Q: The target is the YdaS antitoxin of the YdaST toxin-antitoxin system, from Burkholderiales.

Target sequence: MNSFSDALETFGGPGKLARSLGITTQAVCFWRDGKRRIPADQCYRIERAMGGLITRQVLRPKDWQEIWPELVAGYGEPAEPLAAVMMAPAGEGG

Starting minibinder: GLSEEQIEEIYNAKEKSSTELVKFARLLYEIERSGGGVSRETFRKLERRLRNMKRAHQELDRVVAAVQ

Structure prediction before any mutation:
Amino acid sequence: MNSFSDALETFGGPGKLARSLGITTQAVCFWRDGKRRIPADQCYRIERAMGGLITRQVLRPKDWQEIWPELVAGYGEPAEPLAAVMMAPAGEGG
Amino acid sequence: GLSEEQIEEIYNAKEKSSTELVKFARLLYEIERSGGGVSRETFRKLERRLRNMKRAHQELDRVVAAVQ
Repeated sequence: MNSFSDALETFGGPGKLARSLGITTQAVCFWRDGKRRIPADQCYRIERAMGGLITRQVLRPKDWQEIWPELVAGYGEPAEPLAAVMMAPAGEGG
Repeated sequence: GLSEEQIEEIYNAKEKSSTELVKFARLLYEIERSGGGVSRETFRKLERRLRNMKRAHQELDRVVAAVQ
């Protein structure tokens, strides 16, 4: 059992999410069961449609940092000076 | 007629290719935000992203060809 599966049960099932996204229930089940990796552009739509019951980071646990570096702790938050805004900390100027 | 399994294989290959394109674009965006300076390590990341993107596209082409 995974966090997406739990979130789907809380939300009202894969069919409810599928209707909200305009896709088939089977497509959502494939995502839930890990048979298809959830496309990056769908992850935000899912997060929004489910009212934050699940996050993009949980939907793409292995590579979300490379897709949305702005979500990495300390990255580009509004409190940072503009001149100090930088890429995510991995691998910079070593 | 494609089978469910063939459609799934194509979807997974397409998703992989799309993801690598996004990662490449995000790296380019971050380079641009930093004023265009490219360290040696950043250049290696760029080369890796380009290689991964090319490989994923080739895999998609291969998977599509295999179902024809």

All structures and binding outcomes here are computed, not measured.

What does the first step, K14Y/R26T/V38A, do to the binder?

A: It is predicted to be roughly neutral, so the starting design remains the current lead. In the binder's first helix, Thr26 keeps Arg26's hydrogen bond to the target's Ile67 backbone but loses contact with Pro69 and the salt bridge to Glu70. Positions 14 and 38 make no lasting contact. The binder shifts, gaining contacts with target Ala40 and Asp41 while losing other salt bridges, which may even out.

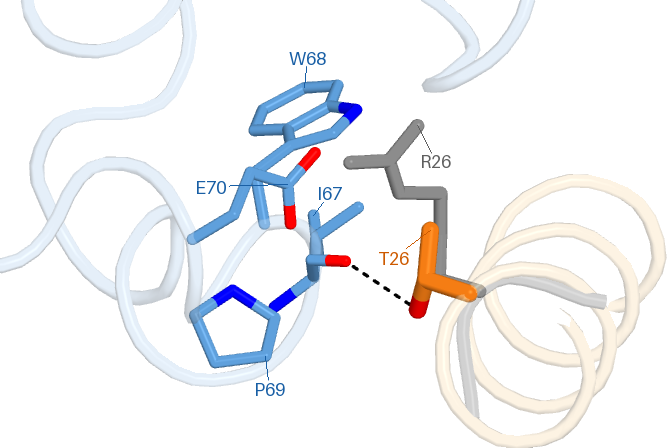
R26T near Ile67, Pro69 and Glu70, with the old side chain gray, the new one orange and target residues blue. Dashes in these pictures mark polar contacts in a single prediction; the text goes by what most predictions agree on, which may be fewer bonds.

Q: What about E15Y/R33E/K45R?

A: Predicted affinity rises, making this the current lead. Glu15 formed salt bridges with target Arg37 and Arg60; Tyr15 lies against Arg37, Ile38, Pro39 and Arg60, and hydrogen-bonds to Arg60. An aromatic ring suits proline and flat arginine groups, though the substitutions share the credit. Glu33 loses a hydrogen bond to target Tyr75, which Arg45 in the second helix just grazes. The binder also shifts, its Ser18 bonding to target Asp41.

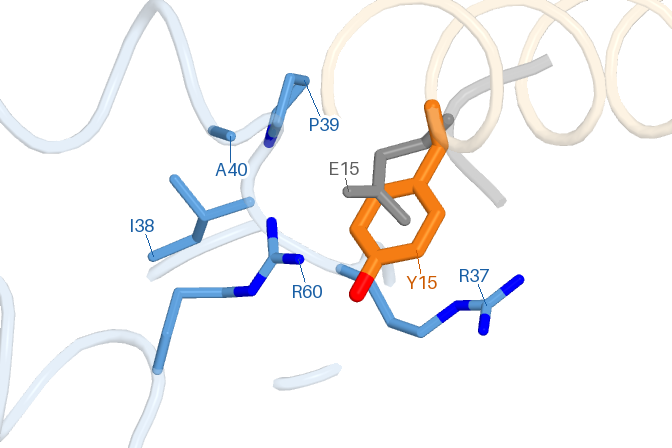
E15Y beside target residues Arg37 to Ala40 and Arg60.

Q: And Y15E/G37R/V38A?

A: This is predicted to be strongly deleterious, with no reliable binding arrangement. The binder's loop positions 37 and 38 had no stable contacts, so losing the Tyr15 ring is the likelier cause.

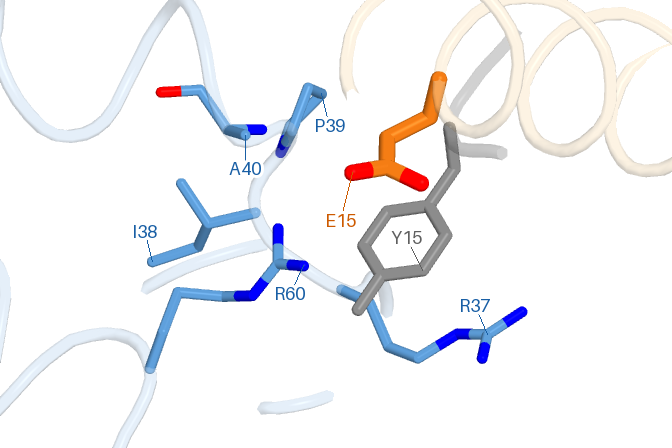
Y15E overlaid on the earlier pose, near target Arg37, Pro39 and Arg60.

Q: How does N12D/Y15E/V67I fare?

A: Predicted affinity falls sharply, and the binder's placement becomes uncertain. Its Asn12 only brushed target Arg37 and its Val67 lay outside the interface, again pointing to Tyr15.

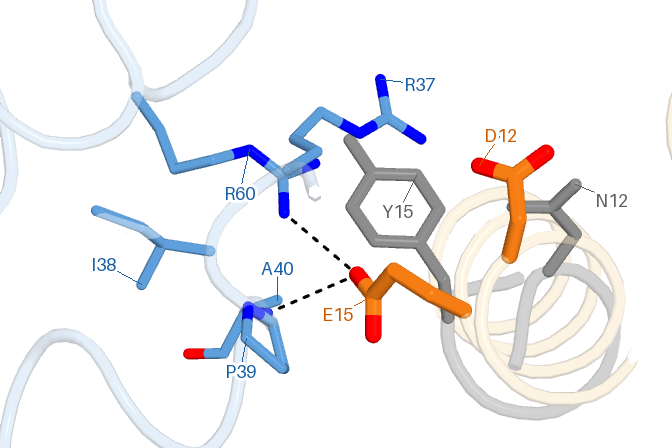
Y15E and N12D with target Arg37, Pro39 and Arg60.

Q: What happens with just Y15E/V38A?

A: The pair is predicted to destabilize the complex greatly. V38A was part of the neutral first step, so removing the ring from target Pro39 and the arginines is probably responsible. Yet the starting design docked with Glu15, and the contacts don't explain that difference.

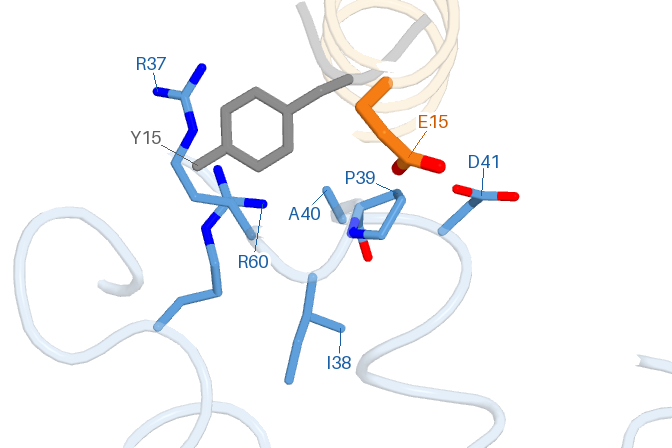
Y15E overlaid on the earlier pose, beside target Arg37 to Asp41 and Arg60.

Q: Next is Y11E/Y15Q/E30T.

A: It is predicted to impair binding severely, leaving no dependable pose. Besides Tyr15, the binder loses Tyr11, which rested against target Arg36 and Pro39 and hydrogen-bonded to Trp31 and the Arg37 backbone. Glu30, bonded to target Tyr75, is also replaced, so blame cannot be divided.

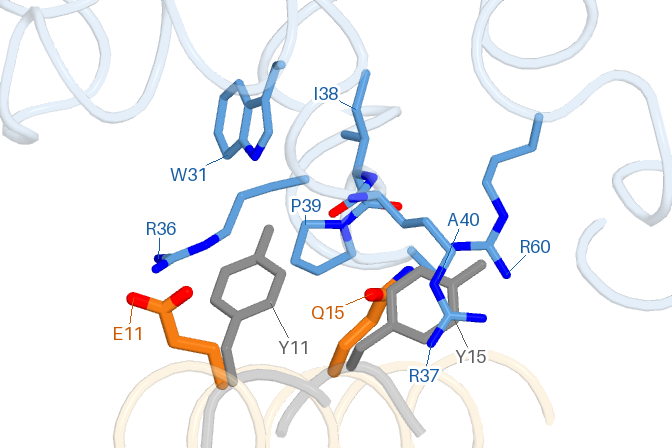
Y15Q and Y11E overlaid on the earlier pose, near target Trp31, Arg36, Pro39 and Arg60.

Q: What of Y15H/V22I/K23R?

A: These are predicted to be very harmful. Histidine's smaller ring may not reach target Arg60 as tyrosine did. Isoleucine may also crowd Val22's spot against target Ala40, Asp41 and Ile67, and arginine could alter Lys23's salt bridge to target Glu66.

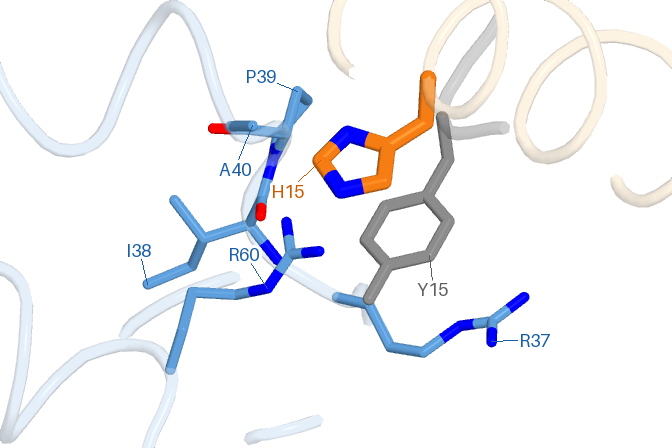
Y15H overlaid on the earlier pose, by target Arg37, Pro39 and Arg60.

Q: And N12H/K14Q/Y15D?

A: Predicted affinity drops steeply. Binder Asn12 and Lys14 made only glancing contact, while aspartate, despite complementing the target's arginines in charge, seems too short to cover Tyr15's patch.

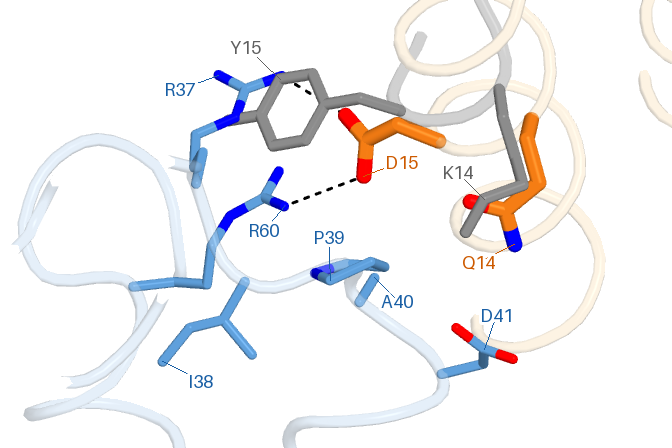
Y15D and K14Q near target Arg37, Pro39, Asp41 and Arg60.

Q: What does K14Y/L21R/G37R do?

A: It is predicted to improve binding and becomes the current lead. Where Lys14 skimmed target Pro39, Tyr14 rests on it and hydrogen-bonds to Asp41. The binder's new arginines make no persistent contact, and its Val22 now also meets target Trp68. Tyr14 plausibly helps, but it made no contact in the first step, so its value may depend on the pose.

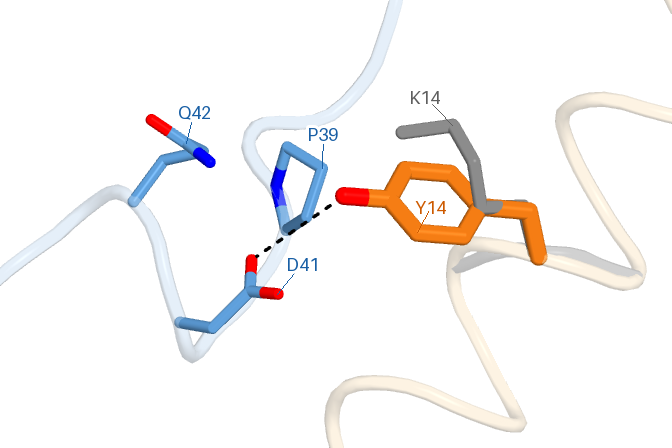
K14Y beside target Pro39, Asp41 and Gln42, with the old binder overlaid on the new pose.

Q: How about Y15D/E30Q on that design?

A: The complex is predicted to be greatly destabilized. Binder Glu30 was only just reaching target Tyr75, so the loss of Tyr15's broad contact probably dominates.

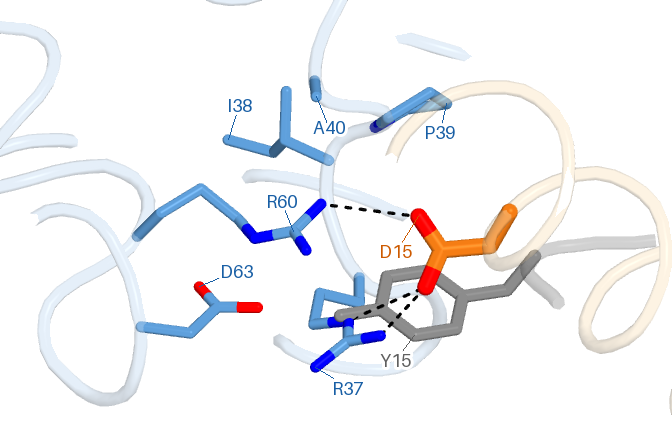
Y15D among target Arg37, Pro39, Arg60 and Asp63.

Q: And E9A/Y15E?

A: This is predicted to be highly deleterious, with no credible docking. Binder Glu9 had no regular partner, which suggests that Tyr14 cannot make up for a missing Tyr15.

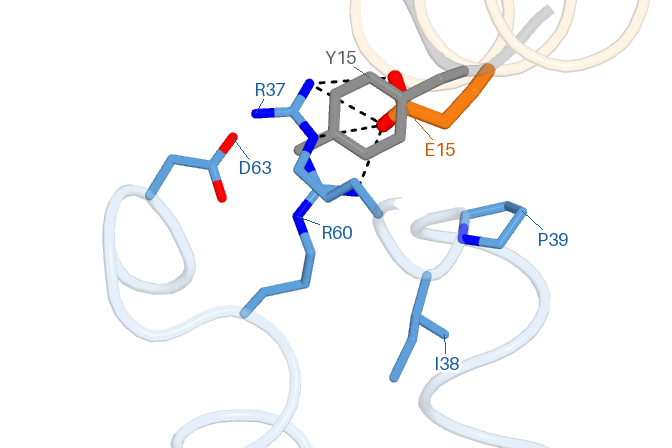
Y15E near target Arg37, Ile38, Pro39 and Arg60.

Q: What follows from Y11Q/V22L?

A: Predicted affinity falls a long way. Glutamine can hydrogen-bond but lacks the ring Tyr11 laid against target Arg36 and Pro39. Leucine may overfill Val22's niche among target Ala40, Asp41, Ile67 and Trp68. Either could be responsible.

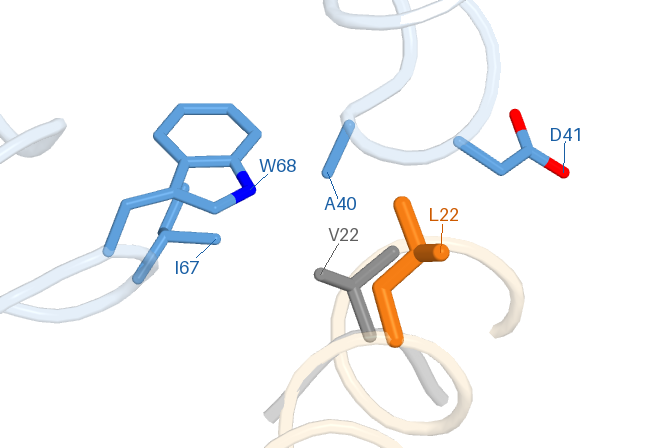
V22L overlaid on the earlier pose, with target Ala40, Asp41, Ile67 and Trp68.

Q: Then Y11I/R26W/E30T?

A: The set is predicted to impair binding heavily. Isoleucine cannot make Tyr11's hydrogen bonds, bulky tryptophan removes Arg26's salt bridge to target Glu70, and threonine replaces a marginal contact with target Tyr75. With no trustworthy pose, their effects cannot be separated.

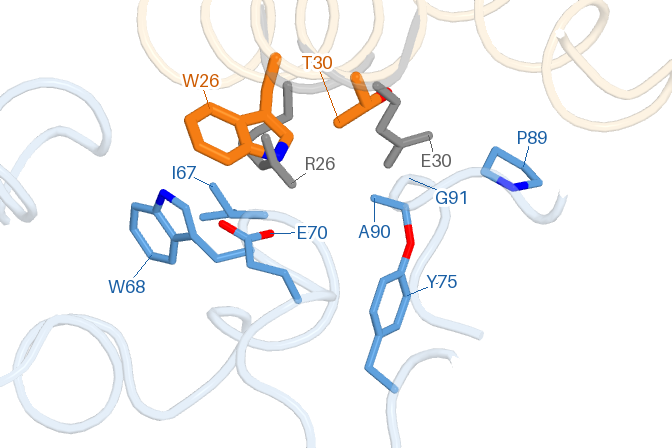
R26W and E30T overlaid on the earlier pose, near target Ile67, Glu70 and Tyr75.

Q: What about N12Y/Y14R/R26H?

A: They are predicted to be very harmful together. The binder gives up Asn12's hydrogen bond to target Arg37, Tyr14's hold on Pro39 and Asp41, and Arg26's pairing with Glu70, perhaps too much at once.

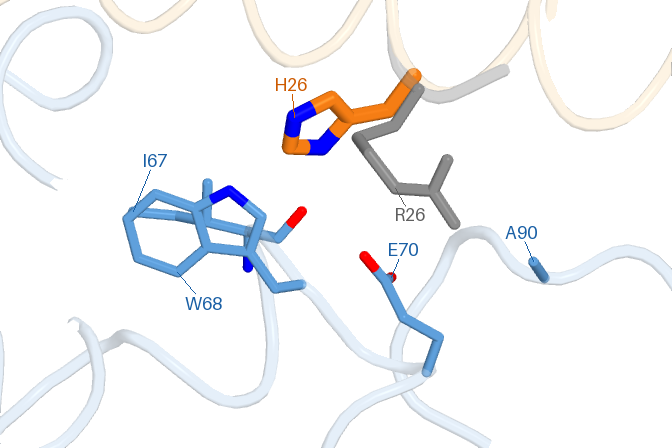
R26H overlaid on the earlier pose, beside target Ile67, Trp68 and Glu70.

Q: How does V22T/R26T turn out?

A: It is predicted to stabilize the complex and is carried forward. Thr22, similar to valine in shape, stays against target Ala40, Ile67 and Trp68 and hydrogen-bonds to the Asp41 backbone. Thr26 trades the Glu70 salt bridge for a bond to the target's Ile67 backbone. As the binder shifts, its Glu30 settles against target Tyr75 and its Tyr14 loses the bond to Asp41. Neither substitution earns sole credit.

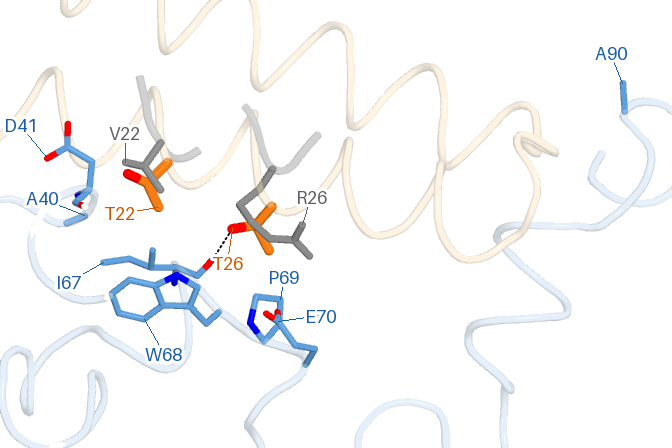
V22T and R26T near target Ala40, Asp41 and Ile67 to Glu70.

Q: And N12E/Y15M/T26N?

A: Predicted affinity plunges. Methionine offers neither Tyr15's flat ring nor its hydroxyl for target Arg60. The hydrogen bonds from Asn12 to target Arg37 and from Thr26 to target Ile67 may suffer too.

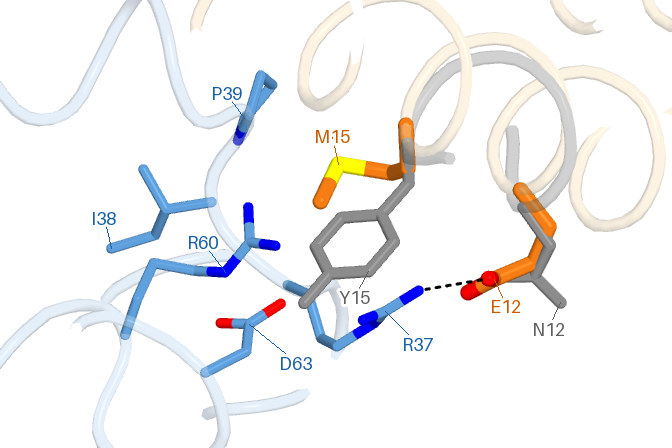
Y15M and N12E with target Arg37, Pro39 and Arg60.

Q: What does Y15L/T22I/E30R give?

A: It is predicted to be severely deleterious. Leucine's failure to rescue position 15 suggests that hydrophobic bulk is not enough, though Ile22 also loses the bond to the target's Asp41 backbone and Arg30 replaces the glutamate bonded to target Tyr75.

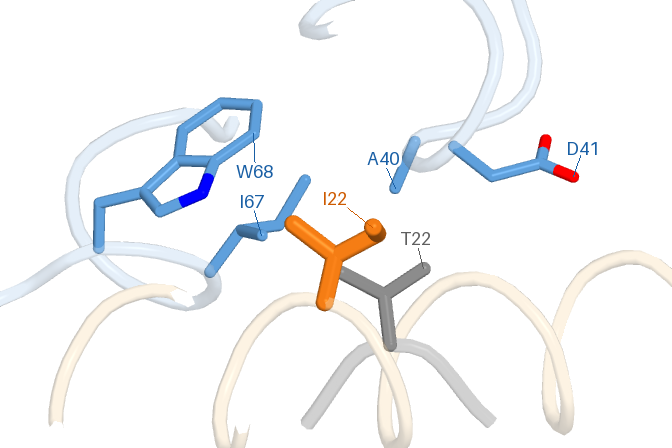
T22I amid target Ala40, Asp41, Ile67 and Trp68.

Q: What about T22V/L27V?

A: The pair is predicted to be beneficial, giving a new current lead. Val22 exchanges threonine's hydrogen bond for close contact with target Asp41, so that bond appears dispensable. Binder position 27 has no consistent contact either way, but neighbouring Thr26 now meets target Pro69. The contacts alone don't settle which change helps.

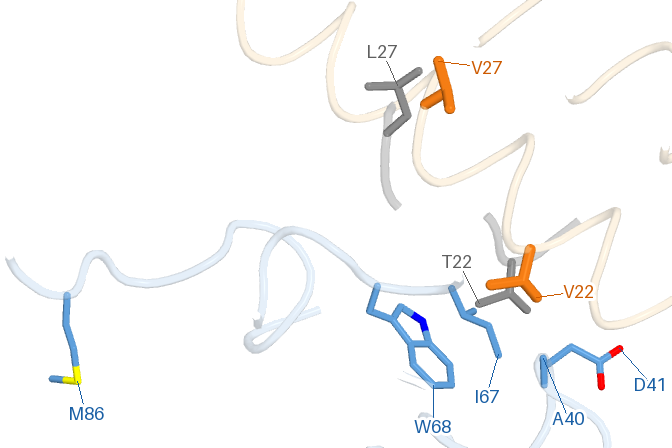
T22V and L27V near target Ala40, Asp41, Ile67 and Trp68.

Q: And E30W/E33L?

A: This is predicted to impair binding drastically, with no convincing pose. Binder Glu30 leaned on and hydrogen-bonded to target Tyr75, a fit tryptophan may disrupt. Glu33 had no lasting partner, though both substitutions replace charge with hydrophobic surface.

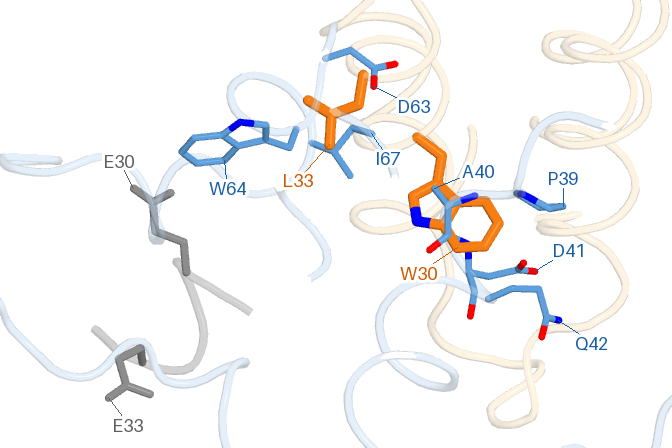
E30W and E33L overlaid on the earlier pose, with target residues including Pro39, Asp41, Trp64 and Ile67.

Q: Which design is best overall?

A: The one produced by T22V/L27V, which is predicted to bind far better than the start. It carries K14Y/E15Y/L21R/R26T/L27V/R33E/G37R/K45R.

Final sequence: GLSEEQIEEIYNAYYKSSTERVKFATVLYEIEESGGRVSRETFRRLERRLRNMKRAHQELDRVVAAVQ

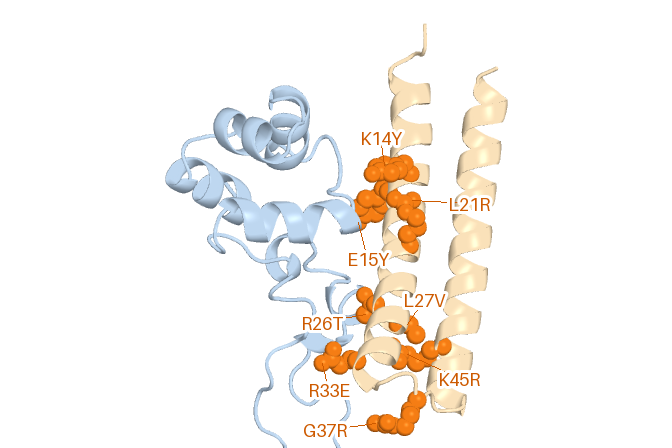
The final complex, target pale blue and binder pale orange, with side chains that differ from the start as orange spheres.

Q: What does this target want from a binder?

A: The predictions favor a first helix presenting tyrosines at 11, 14 and 15 around target Pro39, with Tyr11 also bonding to Trp31 and Tyr15 to Arg60. The evidence is strongest for Tyr15, although it was never changed alone. They also favor a compact, branched valine or threonine at 22 against target Ala40, Ile67 and Trp68, threonine at 26 for the Ile67 backbone, and glutamate at 30 for Tyr75.

Polar contacts complete the modelled interface: binder Glu4 with target Lys35 and Arg36, Asn12 with Arg37, Ser18 and Arg21 with Asp41, Thr19 with Arg60, Lys23 with Glu66, and Arg45 with Tyr75.

The changes to avoid, as far as combined substitutions can show, are replacing the binder's Tyr11 or Tyr15, enlarging position 22, and putting tryptophan at 26 or 30.